Client: What is the target, and what kind of site does the binder face?

Consultant: It is bacterial excinuclease ABC subunit C, a DNA repair protein, though the sequence may cover just one domain. The site is mostly helical, includes a short loop and is rich in lysine and arginine. All structures and binding effects here are model predictions, so experiments could show something different.

Client: The target sequence is: MVLKTMKEKKYFTYMLRCCDNSLYSGYTTDLQKRLETHNEGKGAKYTRSRLPVTLVWYKEWKDEHTARSEEIKMKRLTKEQKEEK

The starting minibinder, 77 residues long, is: QSKEEIEAELEEDIAILMERLIDLYEEYIDAVAEFAQAPGAPGVPTAEDIEEIREEIISLRKFILMYIIRLARVRAQ

Here is the predicted structure of the unmutated complex.
Amino acid sequence: MVLKTMKEKKYFTYMLRCCDNSLYSGYTTDLQKRLETHNEGKGAKYTRSRLPVTLVWYKEWKDEHTARSEEIKMKRLTKEQKEEK
Amino acid sequence: QSKEEIEAELEEDIAILMERLIDLYEEYIDAVAEFAQAPGAPGVPTAEDIEEIREEIISLRKFILMYIIRLARVRAQ
Repeated sequence: MVLKTMKEKKYFTYMLRCCDNSLYSGYTTDLQKRLETHNEGKGAKYTRSRLPVTLVWYKEWKDEHTARSEEIKMKRLTKEQKEEK
Repeated sequence: QSKEEIEAELEEDIAILMERLIDLYEEYIDAVAEFAQAPGAPGVPTAEDIEEIREEIISLRKFILMYIIRLARVRAQ
């Protein structure tokens, strides 16, 4: 039997609040691990200079394509549009 | 939606995805350098951490390729 844990991936789109009050949006399959990576200073260059960061929004999607598409949409948003979430 | 609007959206999407890919490569390079300096030390990326970044790079490259193919199809119509 193929276990659903072996094939089940979770796909997340998320936003972090940075120390300078800016927002960073991203995609991950492991939200907890990714947040730890950011706060250890091992994430994206943007967040590494703006630690600590906190998770302020996320959404789980059923597939990778949707989650990555949503990340693109979020990265297009202006600061004002992101704050409305 | 016009052909030109679809092209412009795809081009912008690809640019966003390419910026993410560059960030991932930078994360990968930094992780490898850190590992090489102090393998096994607390707080240093493990070999598994590095492999996870590599896998994400590969996955993102495949996703970007889908967008490039879509753009090529739109341009050809």

What does E26K+S59Q+F63Q do to this binder?

Consultant: It is expected to reduce affinity sharply. In the parent, meaning the best design so far, E26 on helix 1 grazes target K45 and R48. On helix 2, S59 hydrogen-bonds to target E64 and R68, and F63 rests against target H65 and R68. The variant cannot be placed reliably. Charge repulsion and loss of the ring are plausible causes, but their effects cannot be separated.

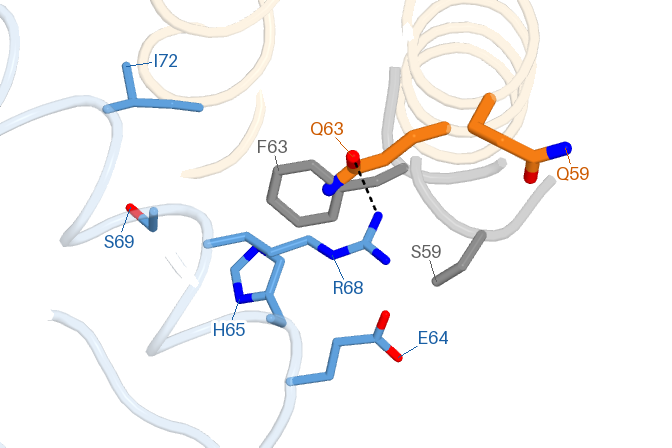
F63Q and S59Q are shown with target E64, H65, R68, S69 and I72, with old side chains gray, new ones orange and target residues blue. The close-ups each come from a single predicted structure, whose polar contacts are dashed; the text follows the consensus of the predictions, so the two can differ.

Client: What about I29A?

Consultant: Predicted binding is essentially unchanged. Neither isoleucine nor alanine at this helix 1 position makes a lasting target contact, which probably explains the tolerance. The parent stays.

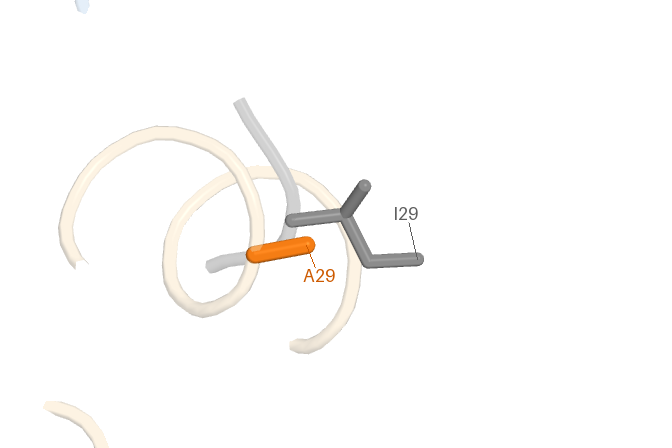
I29A is shown, with no target residue close enough to draw.

Client: And E52D?

Consultant: The calculation is indifferent, so it is not kept. The shorter acid on helix 2 preserves the salt bridge to target K33. Elsewhere, binder E12 loses its packing against target R76, and binder I16 against target I72, at no evident cost.

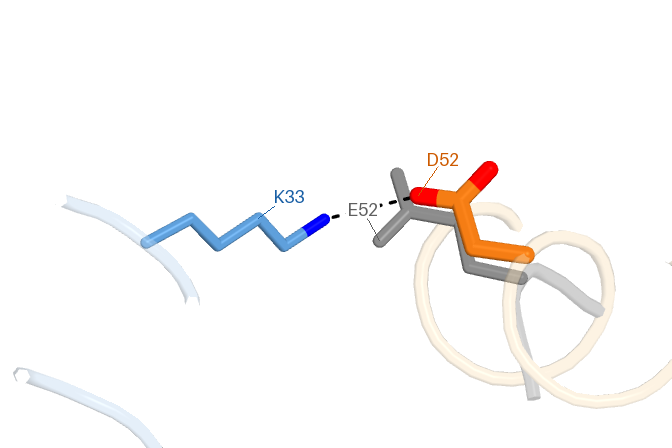
E52D is shown with target K33.

Client: How does D30Q+E34Q+F63I fare?

Consultant: It is expected to hurt and is dropped. The parent's D30 and E34 form salt bridges with target R48 and K42, respectively. Glutamines remove both charges, while isoleucine replaces the ring beside target H65 and R68. No dependable pose emerges, and any of these changes could contribute.

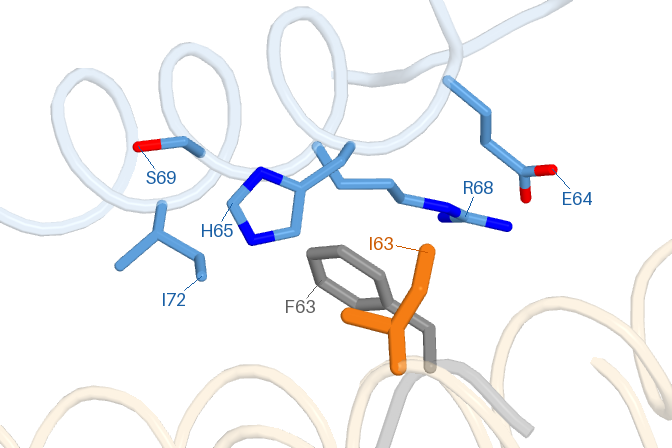
F63I is shown with target E64, H65, R68, S69 and I72.

Client: What happens with L17K+E27L+E52K?

Consultant: This variant is predicted to destabilize the complex severely. In the parent, L17 touches target I72 and E52 pairs with target K33. Binder E27 bridges to target R34, lies against target G43 and A44, and hydrogen-bonds to the latter's backbone. Leucine cannot make those polar bonds, and the lysines bring positive charge to a basic site. That may explain the loss, though the new contacts are uncertain.

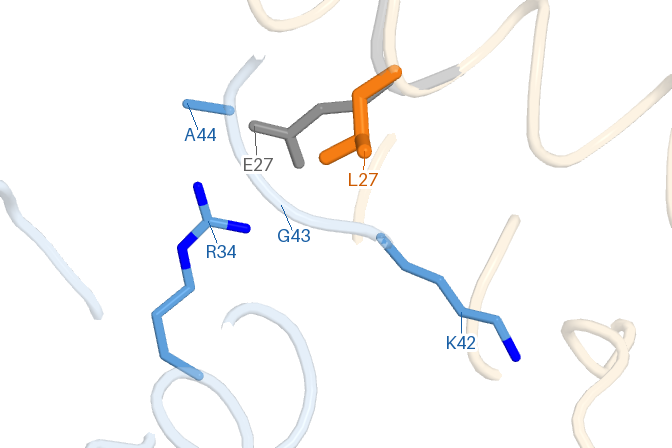
E27L, laid onto the parent's pose, is shown with target R34, K42, G43 and A44.

Client: And E9W+E12W+F63Q?

Consultant: The calculation strongly disfavors it. The parent's E9 makes a backbone hydrogen bond with target R76, and its E12 leans on the same arginine. The variant, whose placement is unresolved, trades both acids for bulky rings and loses the phenylalanine at 63. Both variants containing F63Q fare badly, but neither isolates it.

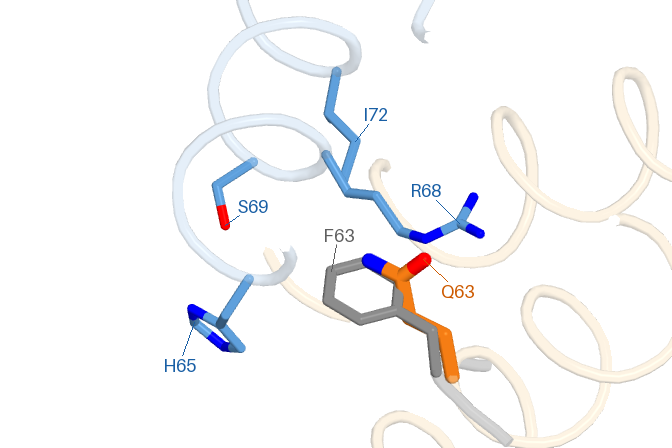
F63Q, laid onto the parent's pose, is shown with target H65, R68, S69 and I72.

Client: What does E26D do?

Consultant: Expected affinity stays about level. Where glutamate only brushes target K45 and R48, aspartate sits against that lysine and forms a salt bridge with it. The added contact brings no clear benefit, so the starting design remains the parent.

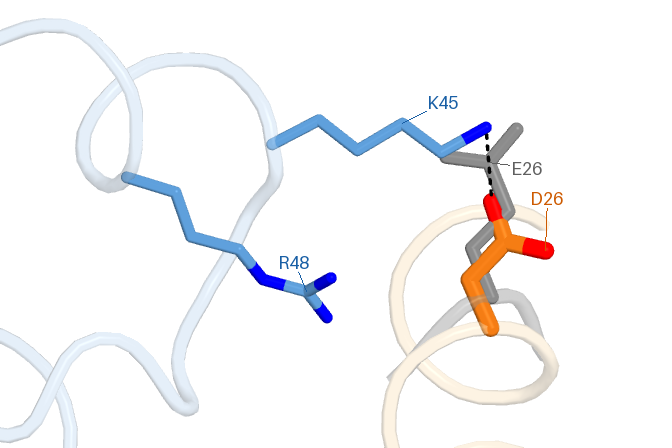
E26D is shown with target K45 and R48.

Client: How about L17F+L60E+Y67F?

Consultant: It is predicted to diminish binding greatly. Binder L17 and Y67 normally meet target I72, while binder L60 lies along target R68. With no trustworthy pose, the cause is an inference: phenylalanine may crowd position 17, the tyrosine hydroxyl may matter, or glutamate may replace leucine's packing poorly, despite the nearby positive charge.

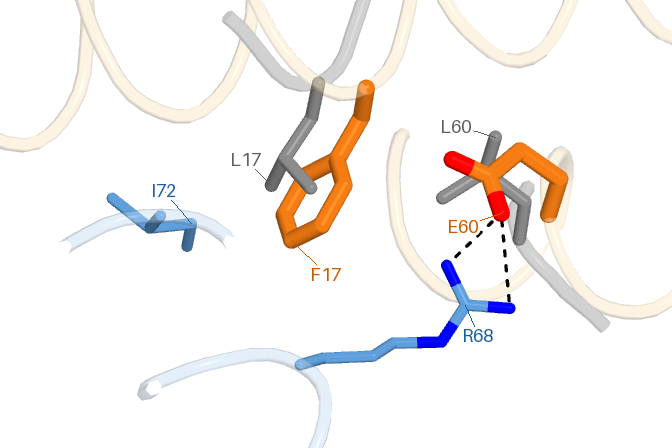
L17F and L60E are shown with target R68 and I72.

Client: And I6Q+I22D+K62R?

Consultant: It comes out neutral in the calculation and is not carried forward. None of these positions holds a steady target contact before or after. Binder M66 gains contact with target H65, while binder E12 loses its packing against target R76.

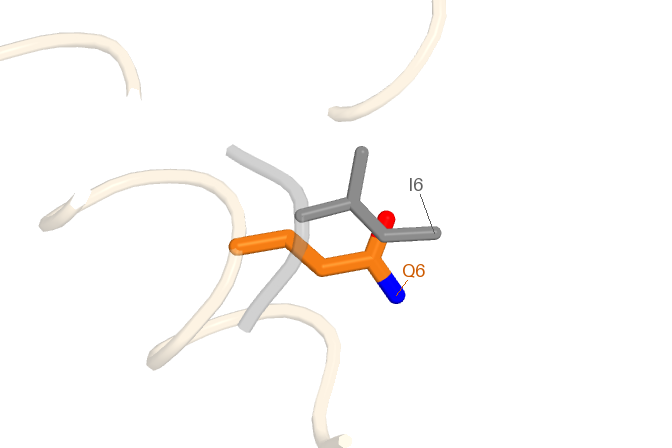
I6Q is shown, with no target residue close enough to draw.

Client: What about E48Q?

Consultant: It is expected neither to help nor to hurt. This helix 2 residue has no persistent target partner as either acid or amide, so its charge seems dispensable. The parent is unchanged.

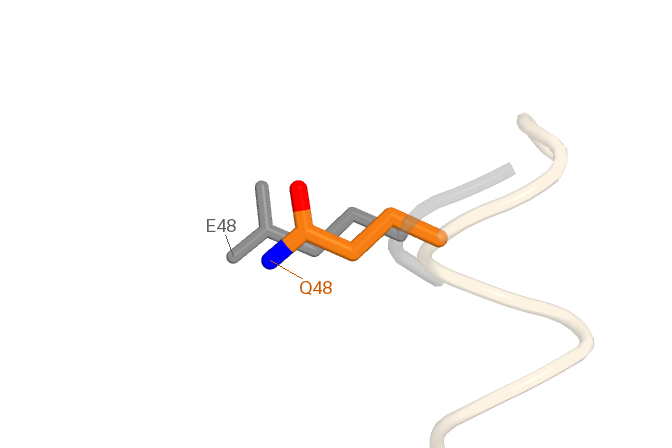
E48Q is shown, with no target residue near enough to appear.

Client: What comes of E34D+V44A+L60K?

Consultant: It is expected to reduce affinity and is set aside. The parent's E34 pairs with target K42, which the binder's loop residue V44 also skims, and its L60 contacts target R68. The variant's binding geometry is uncertain. A shorter acid might reach less well, and lysine at 60 might repel the arginine.

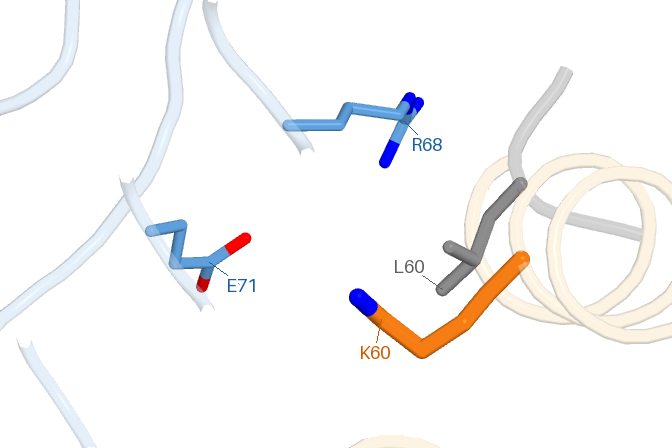
L60K is shown with target R68 and E71.

Client: And G43Y+E56Y+L60Q?

Consultant: This is disfavored by the calculation, so the parent stays. Binder G43, in the loop, makes a backbone hydrogen bond with target K42, while binder E56 and L60 engage target R68 through a salt bridge and packing. The variant has no reliable placement. Replacing glycine could strain the loop, and the other mutations could loosen the hold on the arginine.

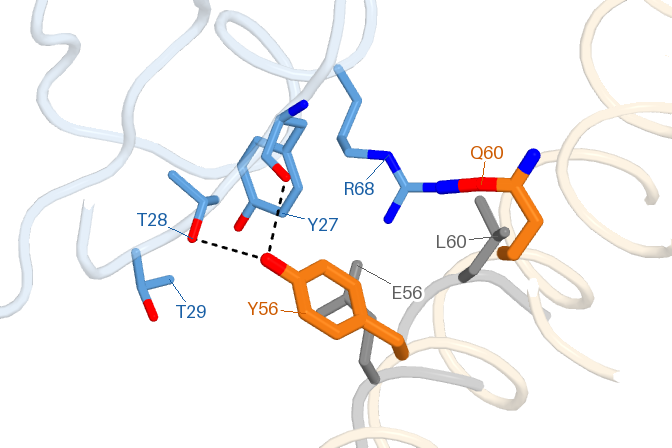
E56Y and L60Q are shown with target Y27, T28, T29 and R68.

Client: How does E26D+D30N+E52D fare?

Consultant: It is predicted to stabilize the complex and becomes the parent. Binder D26 takes over the salt bridge to target R48 from position 30, where asparagine now makes only glancing contact. Binder D52 loses its steady link to target K33. Since E26D and E52D are each neutral alone, the gain may come from D30N or from the combination. The contacts do not clearly explain it.

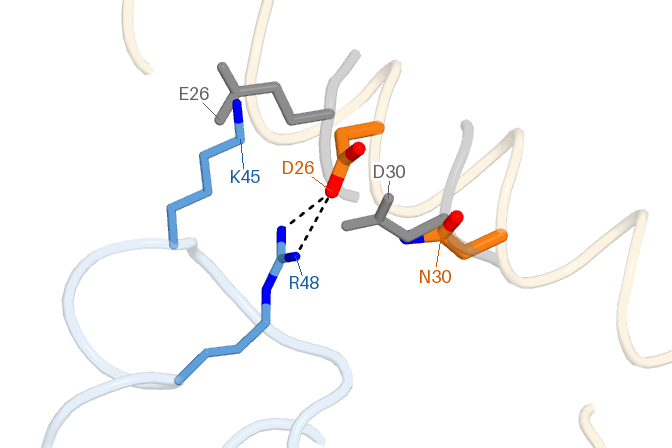
E26D and D30N are shown with target K45 and R48.

Client: What about R20L+E48D+E56D?

Consultant: It is expected to enhance affinity greatly, and all three mutations carry forward. Binder R20, on helix 1, sits near the like-charged target R34, whereas leucine nestles against target E71 and K75, probably along their hydrocarbon stems. Binder E56 touches target Y27 and bridges to target R68, but also lies near the acidic target E64. Aspartate there only grazes the arginine. Binder position 48 still has no steady contact. Less repulsion and new nonpolar packing plausibly explain the gain, though no mutation is isolated.

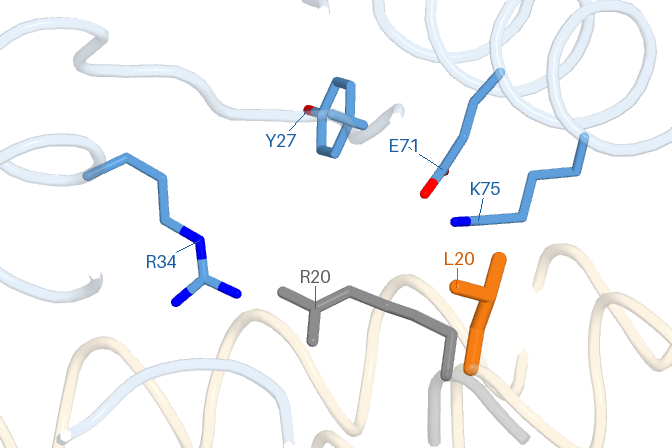
R20L is shown with target Y27, R34, E71 and K75.

Client: And F63I alone?

Consultant: It is predicted to diminish binding, so phenylalanine stays. In this parent, the ring spans target H65, R68 and I72. Isoleucine meets target E64 and R68 instead, and binder S59 loses its hydrogen bond to target R68. The broad, flat ring apparently covers this surface better than a smaller branched group.

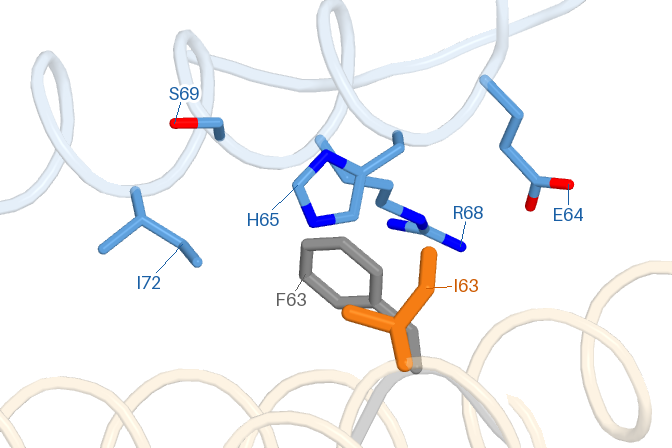
F63I is shown with target E64, H65, R68, S69 and I72.

Client: What does L20I do?

Consultant: The calculation favors it, and it becomes the parent. Isoleucine touches target E71 and K75 just as leucine does. Its different branching may fit more snugly, but the contacts alone do not explain the gain.

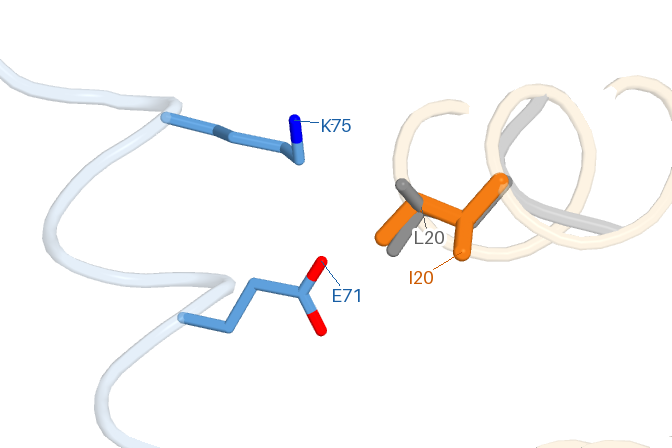
L20I is shown with target E71 and K75.

Client: Which design is best overall?

Consultant: The one carrying R20I+E26D+D30N+E48D+E52D+E56D, which together are predicted to boost binding greatly over the start, with a confidently modelled interface. Its sequence is: QSKEEIEAELEEDIAILMEILIDLYDEYINAVAEFAQAPGAPGVPTADDIEDIREDIISLRKFILMYIIRLARVRAQ

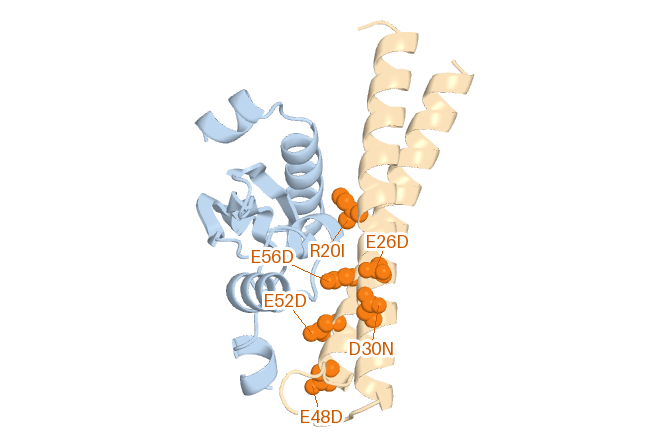
The final complex is shown with the target pale blue, the binder pale orange and side chains that differ from the start as orange spheres.

Client: So what does this target want from a binder?

Consultant: The predictions favor nonpolar packing surrounded by well-placed acids. The clearest preferences are at binder position 63, where phenylalanine beats isoleucine across target H65, R68 and I72, and position 20, where isoleucine beats leucine against target E71 and K75. Binder L17 and Y67 also cover target I72, and binder I16 meets target K75 and R76. Binder L60 rests on target R68, which also hydrogen-bonds to the small, polar binder S59.

Around these, the binder's acids meet the target's bases: E12 and D13 with target R76, D26 with target R48, E27 with target R34, E34 with target K42, and D49 and D52 with target K33. An extra salt bridge does not guarantee a gain, however.

The predictions argue against losing the ring at 63. They also suggest avoiding positive charges facing this basic site, removal of several bridging acids at once, and polar replacements for binder L60, although those lessons rest on combined mutations.